Biochemist: The target is a histidine kinase/HSP90-like ATPase domain-containing protein from Pseudodesulfovibrio: MQAIVRWVVMPRRADVAIINAGLEAWMAVERFAPIDSRRLQVCVEGVFSYCVGAIRAGGGAEDIAVTLFRIDERLRVLIQHSGPPGEWDDCLKLDGCPSIKRTSFDAMGLFIARELLHSLSCDSRYDMAAGASLRTYDLAYLPGQGSVPR

The starting nanobody, numbered sequentially along its chain, is: QVQLVESGGGLVQAGGSLKVSCAASGRIPLLILMAWFRQAPGKEREFVSGIWIGFLKDYADSVKGRFTISRDNTKNTVSLQMDSLKPEDTAVYYCAASDTMAFGGDDPESYAYWGQGTQVTVSS

Folding the sequences together gives this model.
């Protein structure tokens, strides 16, 4: 599976705008619907901001890498960093939604992304090339899903 | 520009039910978060309930179990079903919406778009 594009940015919430501008442009060229582009951008912003929160809470400044892949009609975005785990990583394995307090800002973005994505998962592995543990958030998006009242 | 228009307000007896609805029209952006706020005479505007585009929901403690929020992303509408109404629920109810990832759902500053409000009056 070959990367279409890869961004490496400092852990600053505002810098997601650079990534999402590139994503929007690429999806427009590839003729994805604007609504699918906006939905994926919301997911990327949510998970990216969550990662920034975890890195900063650990007192670090590790860069965040965001990589776009395409397999047929499906899109995948990997968001990776060598910083600490996010507070809610283990909750991604749960089917339910945790009780979200109004002050749980980073958790809201993560779980909004999970609801909009085909799947959202996180793992950690030692990267021999980097000499560090690498945390990977895997965002799988399936375009063309309509919104339905629930 | 998006416009939010509330409907369904009115007068109801305590213990009764009422449904308020809000429809977006005009140039509608992706409404990531839609919410209801309320303001009673002499009080500050307070958060009632919010619903995100992925259908995650939040409620103020004072309305949990009595109010139910829902949204229709195709019609860009949000509704609040209010059951077991109390005189304390008397207020102007405002529809609000955000097109950004603003996650302080109970903070009015998180919302760029507001309706004009609809009056709900609960008599004893």
């Amino acid at each position: 599976m070959q990367a279409i594009v890869r961004w490496v940015v400092m852990p600053r919430r505002a810098d997601v705008a650079i990534i999402n501008a590139g994503l929007e442009a690429w999806m427009a060229v590839e003729r994805f619907a604007p609504i699918d582009s906006r939905r994926l951008q919301v997911c990327v912003e949510g998970v990216f901001s969550y990662c920034v929160g975890a890195i900063r809470a650990g007192g670090g400044a590790e860069d965040i890498a965001v990589t776009l892949f395409r397999i047929d009609e499906r899109l995948r975005v990997l968001i990776q960093h060598s910083g600490p785990p996010g507070e809610w990583d283990d909750c991604l394995k749960l089917d339910g939604c945790p009780s979200i307090k109004r002050t749980s800002f980073d958790a809201m973005g993560l779980f909004i992304a999970r609801e909009l994505l085909h799947s959202l998962s996180c793992d950690s592995r030692y990267d021999m090339a980097a000499g560090a543990s690498l945390r990977t958030y895997d965002l799988a998006y399936l375009p063309g899903q309509g919104s339905v009242p629930r | 520009q998006v416009q939010l228009v509330e409907s369904g307000g009115g007068l109801v007896q305590a213990g009764g039910s009422l449904k308020v609805s809000c429809a977006a029209s005009g140039r509608i952006p992706l409404l990531i978060l839609m919410a209801w706020f309320r303001q009673a005479p002499g009080k500050e505007r307070e958060f009632v309930s919010g619903i995100w585009i992925g259908f995650l929901k939040d409620y103020a403690d004072s309305v949990k179990g009595r109010f139910t929020i829902s949204r229709d992303n195709t019609k860009n509408t949000v509704s609040l079903q209010m059951d077991s109404l109390k005189p304390e629920d008397t207020a102007v109810y405002y529809c609000a919406a955000s097109d950004t990832m603003a996650f302080g759902g109970d903070d009015p500053e998180s919302y760029a778009y507001w309706g004009q409000g609809t009056q709900v009056t609960v008599s004893s």

How does it sit?

Structural biologist: All structures and binding outcomes here come from computation, not measurement. The nanobody lies against a largely helical surface. In CDR1, L30 meets target I35 and R38, and I32 meets V42. In CDR2, W52 rests on target M108 and I112, and L56 on C97, I100 and M108. In CDR3, M101 contacts target V42 and E45, and F103 contacts F105.

Biochemist: The first mutant changes nanobody I28->V and D58->Y. What do the originals touch?

Structural biologist: I28 has no lasting contact, while D58 grazes target I100 and R102. The predicted effect is negative. No reliable pose emerges, so contacts cannot explain it.

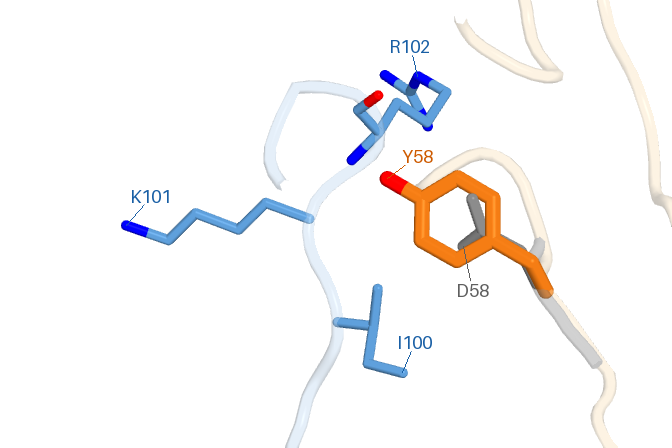
D58->Y overlaid on the earlier pose near target I100, K101 and R102, with the old side chain gray, the new orange and target residues blue. Throughout, dashed lines are the polar contacts of just the one model drawn; only those that persist from model to model count as bonds in the text.

Biochemist: What about F55->R, D58->Y and M101->I?

Structural biologist: F55 has no regular partner, D58 skims target I100 and R102, and M101 lies on V42 and E45. This mutant is inferior by the score. Its placement is uncertain, and the starting design stays.

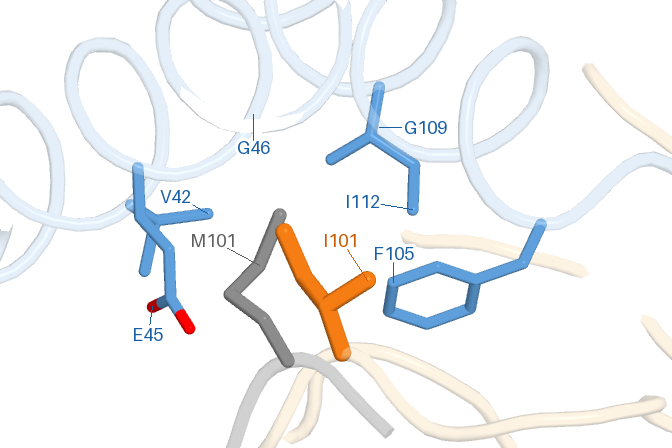
M101->I near target V42, E45 and G46.

Biochemist: And I28->V, G54->I and A102->I?

Structural biologist: Only G54 reaches the target, brushing E115. The mutant is predicted to bind more tightly and becomes the incumbent. I54 covers target F111, I112 and E115, I102 grazes F105, and V28 stays clear. The pose shifts: W52 gains target F105, I53 gains P149 and framework N73 gains V148, while M101 loses V42. Filling a hydrophobic patch that glycine leaves bare probably helps, though the changes aren't separated.

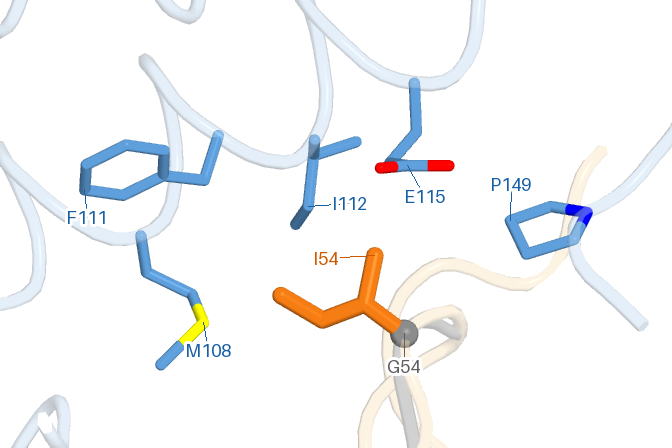
G54->I near target F111, I112 and E115, with the old binder overlaid on the new pose.

Biochemist: How do I53->L, D99->Q and T100->S fare?

Structural biologist: I53 contacts target I112 and P149, D99 has a backbone hydrogen bond with R38, and T100 skims R38 and E45. The predicted effect is strongly negative. Without a dependable pose, the cause stays open.

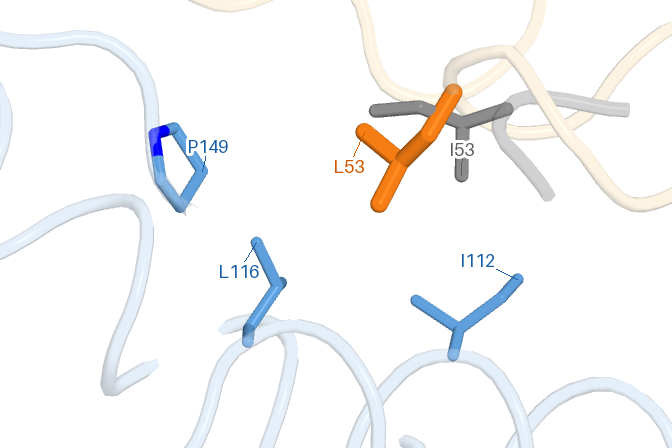
I53->L near target I112, L116 and P149.

Biochemist: Suppose I54->V comes with D58->I?

Structural biologist: I54 covers target F111, I112 and E115, and D58 now forms a salt bridge with R102. Binding is predicted to be weaker than the incumbent's. V54, one carbon shorter, misses target F111, and I58 trades the salt bridge for T103 and F105. Nanobody I53 also slips from target I112 and P149 to V148. Any of these losses could matter.

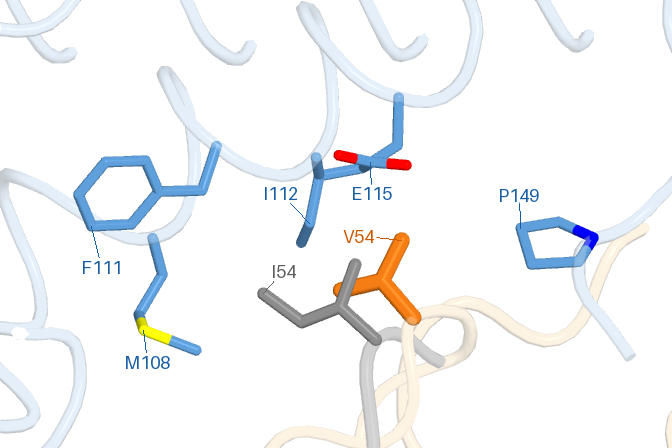
I54->V near target F111, I112 and E115.

Biochemist: What happens with P29->L, K57->T and D58->Y?

Structural biologist: P29 and K57 lack steady partners, and D58 pairs with target R102. This one is superior by the score, so all three carry forward. L29 lightly touches target P34, I35 and R38, while T57 and Y58 make no consistent contact. T100 gains a hydrogen bond to target E45 and I102 reaches V16, though F103 leaves R13 and F105. The salt bridge seems dispensable, and D58->Y, present in two earlier setbacks, is tolerated here.

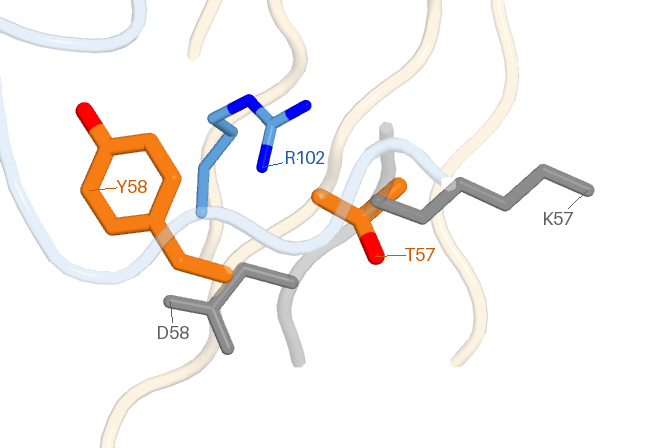
D58->Y and K57->T near target R102.

Biochemist: Then F55->Q, M101->I and F103->L?

Structural biologist: F55 lies on target P149 and R150. M101 contacts E45, G46, M108 and I112, with a backbone hydrogen bond to E45, and F103 grazes F105. The predicted effect is positive, giving a new incumbent. Q55 keeps target P149 and hydrogen-bonds to the R150 backbone, so an amide may suit that chain end. I101 retains its backbone bond and rests on target E45 and G109, and L103 meets R13. The gain comes despite T100 losing its E45 bond and I102 leaving V16.

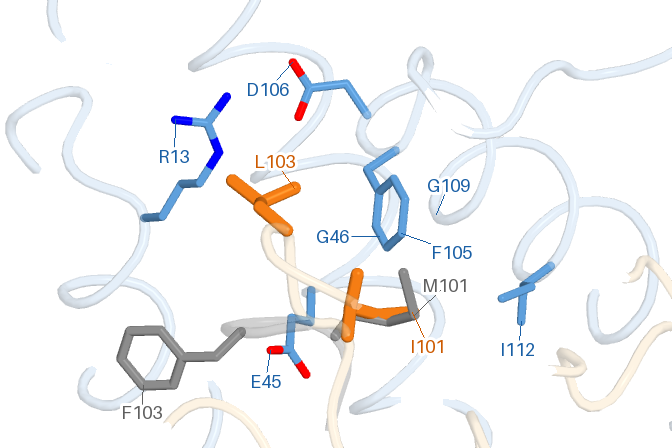
M101->I and F103->L near target R13, E45, F105 and G109.

Biochemist: How about L29->G, Y58->F and L103->Y?

Structural biologist: L29 sits against target I35 and R38, Y58 now against R102 and F105, and L103 against R13. The mutant is predicted to bind more weakly. Y103 adds target S49, F105 and D106, but F58 keeps only F105, G29 loses its contacts, and neighboring L30 lets go of R38 and V42. A loosened CDR1 may outweigh the added surface.

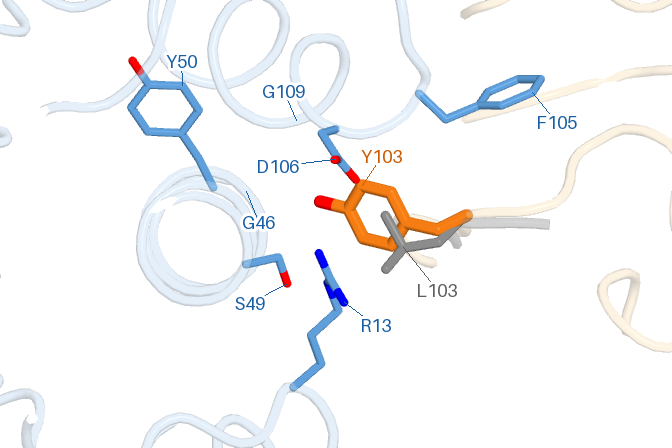
L103->Y near target R13, S49, F105 and D106.

Biochemist: And Q55->D, Y58->F and T100->Y?

Structural biologist: Q55 contacts target P149 and the R150 backbone, Y58 meets R102 and F105, and T100 skims R38 and E45. By the score, this is far inferior, with no trustworthy pose. Aspartate cannot donate a hydrogen bond as glutamine can, and tyrosine may crowd position 100, but both explanations are guesses.

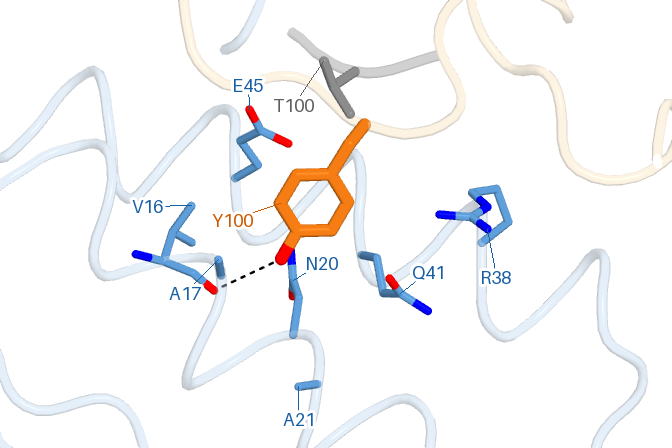
T100->Y near target R38, Q41 and E45.

Biochemist: What do I54->W and G104->I do?

Structural biologist: I54 occupies the target's F111, I112 and E115 patch, and G104 just reaches F105. Predicted binding is much weaker, and the pose is unresolved. Tryptophan may be too bulky for the patch, or isoleucine may strain CDR3 where glycine allows flexibility.

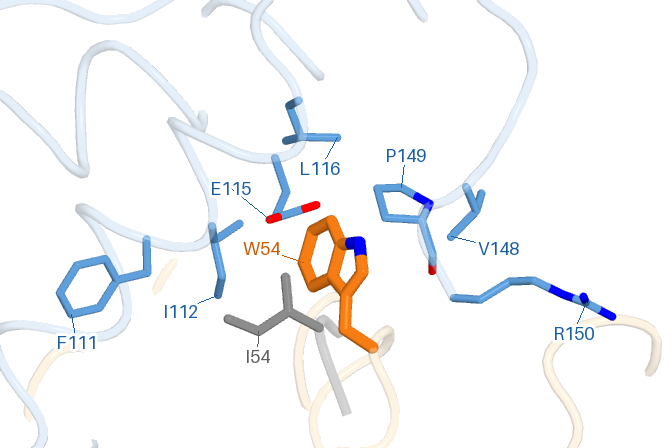
I54->W near target F111, I112, E115 and L116.

Biochemist: Take L29->G with D99->Y.

Structural biologist: L29 leans on target I35 and R38, and D99 has its backbone bond with R38. The predicted effect is sharply negative. G29 merely brushes target I35, and I53 loses I112, although Y99 keeps the bond and I102 gains a backbone bond to E45. Lost leucine packing may contribute again, as may removing an acid near an arginine.

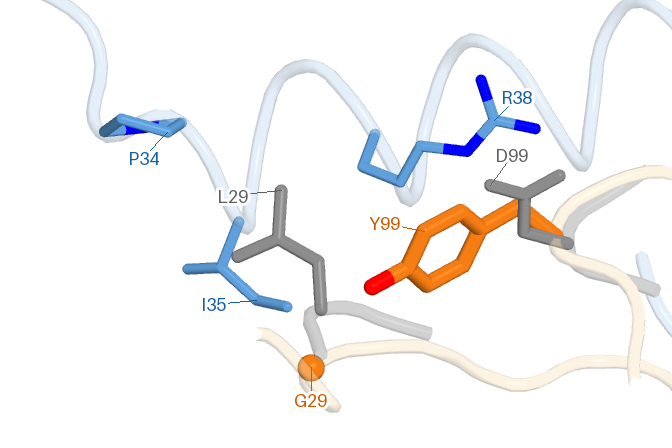
D99->Y and L29->G near target P34, I35 and R38.

Biochemist: What of L30->D, I54->P and L103->D?

Structural biologist: L30 rests on target R38, R39 and V42, I54 on F111, I112 and E115, and L103 on R13. The mutant is far inferior by the score and cannot be placed reliably. Nearby arginines don't guarantee that acids fit, since their long side chains also offer nonpolar surface. Proline could separately distort CDR2.

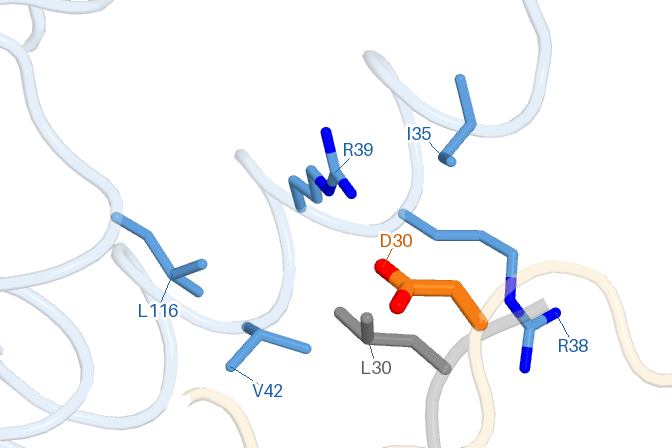
L30->D near target I35, R38, R39 and V42.

Biochemist: And I54->V, D99->A and L103->Y?

Structural biologist: The originals meet the target's F111 patch, R38 and R13, respectively. Weaker binding is predicted. A99 preserves the backbone bond, and Y103 hydrogen-bonds to target S49 and contacts F105 and D106. However, V54 again misses target F111, and I101 loses its backbone bond to E45, which may cancel those gains.

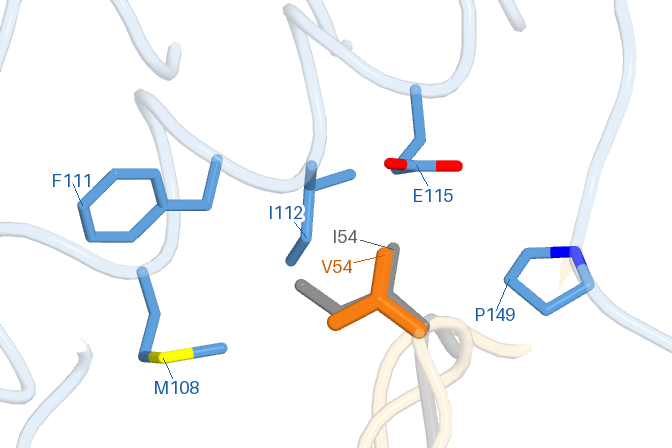
I54->V near target F111, I112 and E115.

Biochemist: Where do L103->F and G104->D lead?

Structural biologist: L103 contacts target R13, and G104 grazes F105. The predicted effect is positive, and this becomes the incumbent. The restored F103 spans target R13 and S49, while D104 still only grazes F105. The broader ring may help, but the aspartate's share is unknown. Position 104 evidently needn't be glycine.

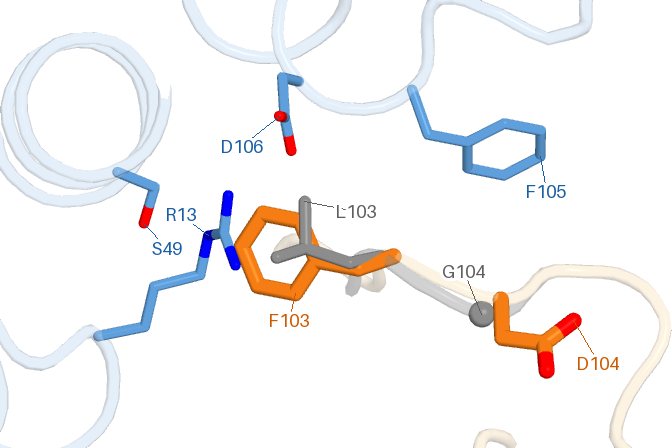
L103->F and G104->D near target R13, S49 and F105.

Biochemist: Consider I54->V, Y58->H and Y59->P.

Structural biologist: I54 covers target M108, F111, I112 and E115, Y58 meets R102 and F105, and Y59 skims R102. The result is inferior by the score. V54 loses target M108 and F111, H58 keeps only F105, and P59 has no stable contact. Valine repeatedly looks too short, though it never appears alone.

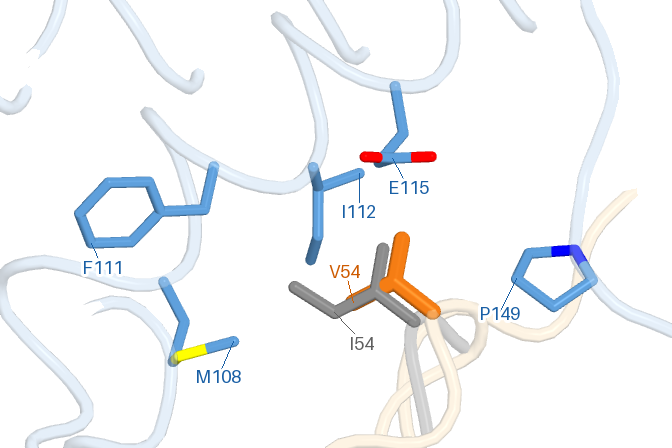
I54->V near target M108, F111, I112 and E115.

Biochemist: What about W52->M and Y58->Q?

Structural biologist: W52 spans target F105, M108 and I112, and Y58 meets R102 and F105. This mutant is predicted to bind far more weakly. M52 holds only target M108, and Q58 disengages. L29 also loses target R38, I54 loses M108, and F103 moves from R13 to F105, while I101 gains V42. Flexible chains probably cannot replace two broad rings on this hydrophobic surface.

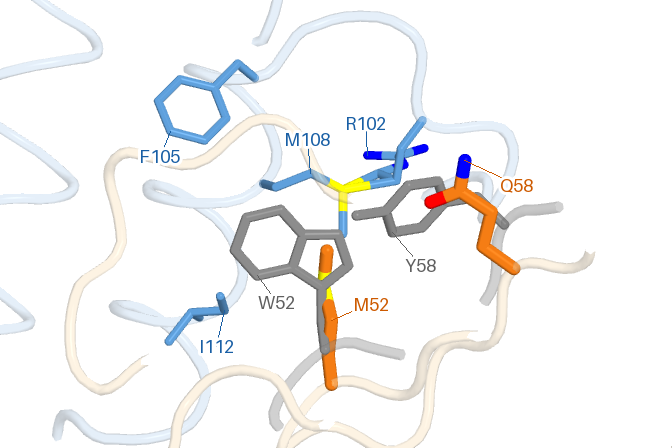
W52->M and Y58->Q near target R102, F105, M108 and I112.

Biochemist: And L33->F with L56->V?

Structural biologist: L33 has no persistent contact, and L56 lies on target I100 and M108. The mutant is superior by the score and takes over. F33 reaches target F105, and the smaller V56 keeps both partners. I54 adds target P149, I101 adds V42 and T100 regains its E45 bond, while I53 leaves I112 and F103 leaves R13 and S49. Another ring against target F105 plausibly helps, though neither change is isolated.

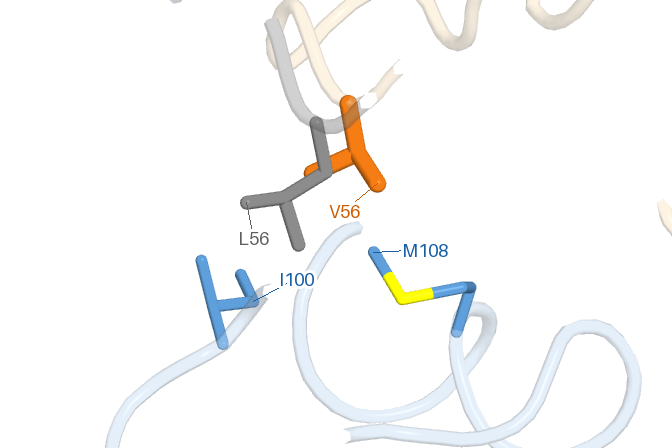
L56->V near target I100 and M108.

Biochemist: How do Y58->K, D99->E and F103->Y compare?

Structural biologist: Y58 and F103 both now contact target F105, and D99 has its backbone bond with R38. The predicted effect is negative. K58 keeps target F105, and Y103 meets R13 and hydrogen-bonds to E45 and S49. But E99 only brushes R38 and V42, T100 and I101 lose their bonds to E45, and I102 leaves V16. The new bonds may come at the cost of CDR3's seating.

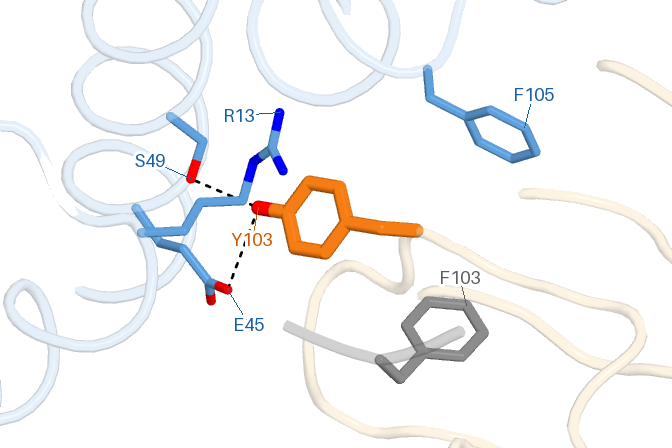
F103->Y near target R13, E45, S49 and F105, with the old binder overlaid on the new pose.

Biochemist: Which design is best overall?

Structural biologist: The incumbent that adds L33->F and L56->V. It is far superior to the start by the score, with a confidently predicted interface: QVQLVESGGGLVQAGGSLKVSCAASGRVLLLIFMAWFRQAPGKEREFVSGIWIIQVTYYADSVKGRFTISRDNTKNTVSLQMDSLKPEDTAVYYCAASDTIIFDGDDPESYAYWGQGTQVTVSS

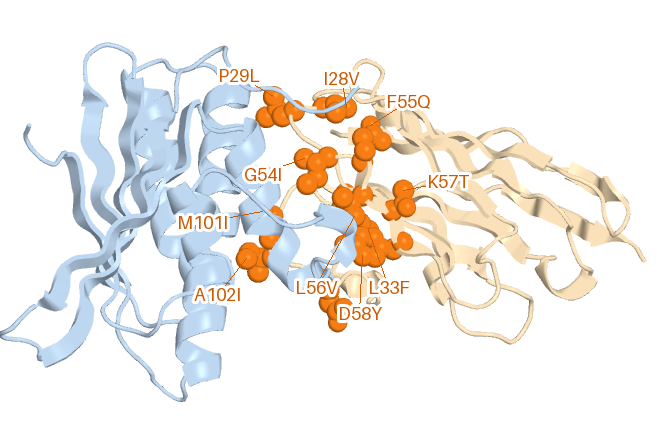
The final complex, with the target pale blue, the binder pale orange and side chains differing from the start as orange spheres.

Biochemist: So what does this target want?

Structural biologist: The predictions favor hydrophobic coverage of target F105, M108, F111 and I112. Nanobody F33, W52, Y58 and F103 surround F105 with aromatic rings, I54 reaches F111, and V56 suffices against I100 and M108. Aliphatic L29, L30 and I32 cover the target helix from P34 to V42, while I101 and I102 meet V42, E45 and V16.

The favored polar links join nanobody D99 to target R38, T100 and I101 to E45, and Q55 and N73 to the backbone at the target's end, where I53 rests on V148.

With changes always grouped, the warnings are tentative. The predictions disfavor mutants with glycine at nanobody position 29, aspartate at 30, methionine at 52, valine, tryptophan or proline at 54, replacements for Y58 or D99, or tyrosine at 103, despite its extra contacts.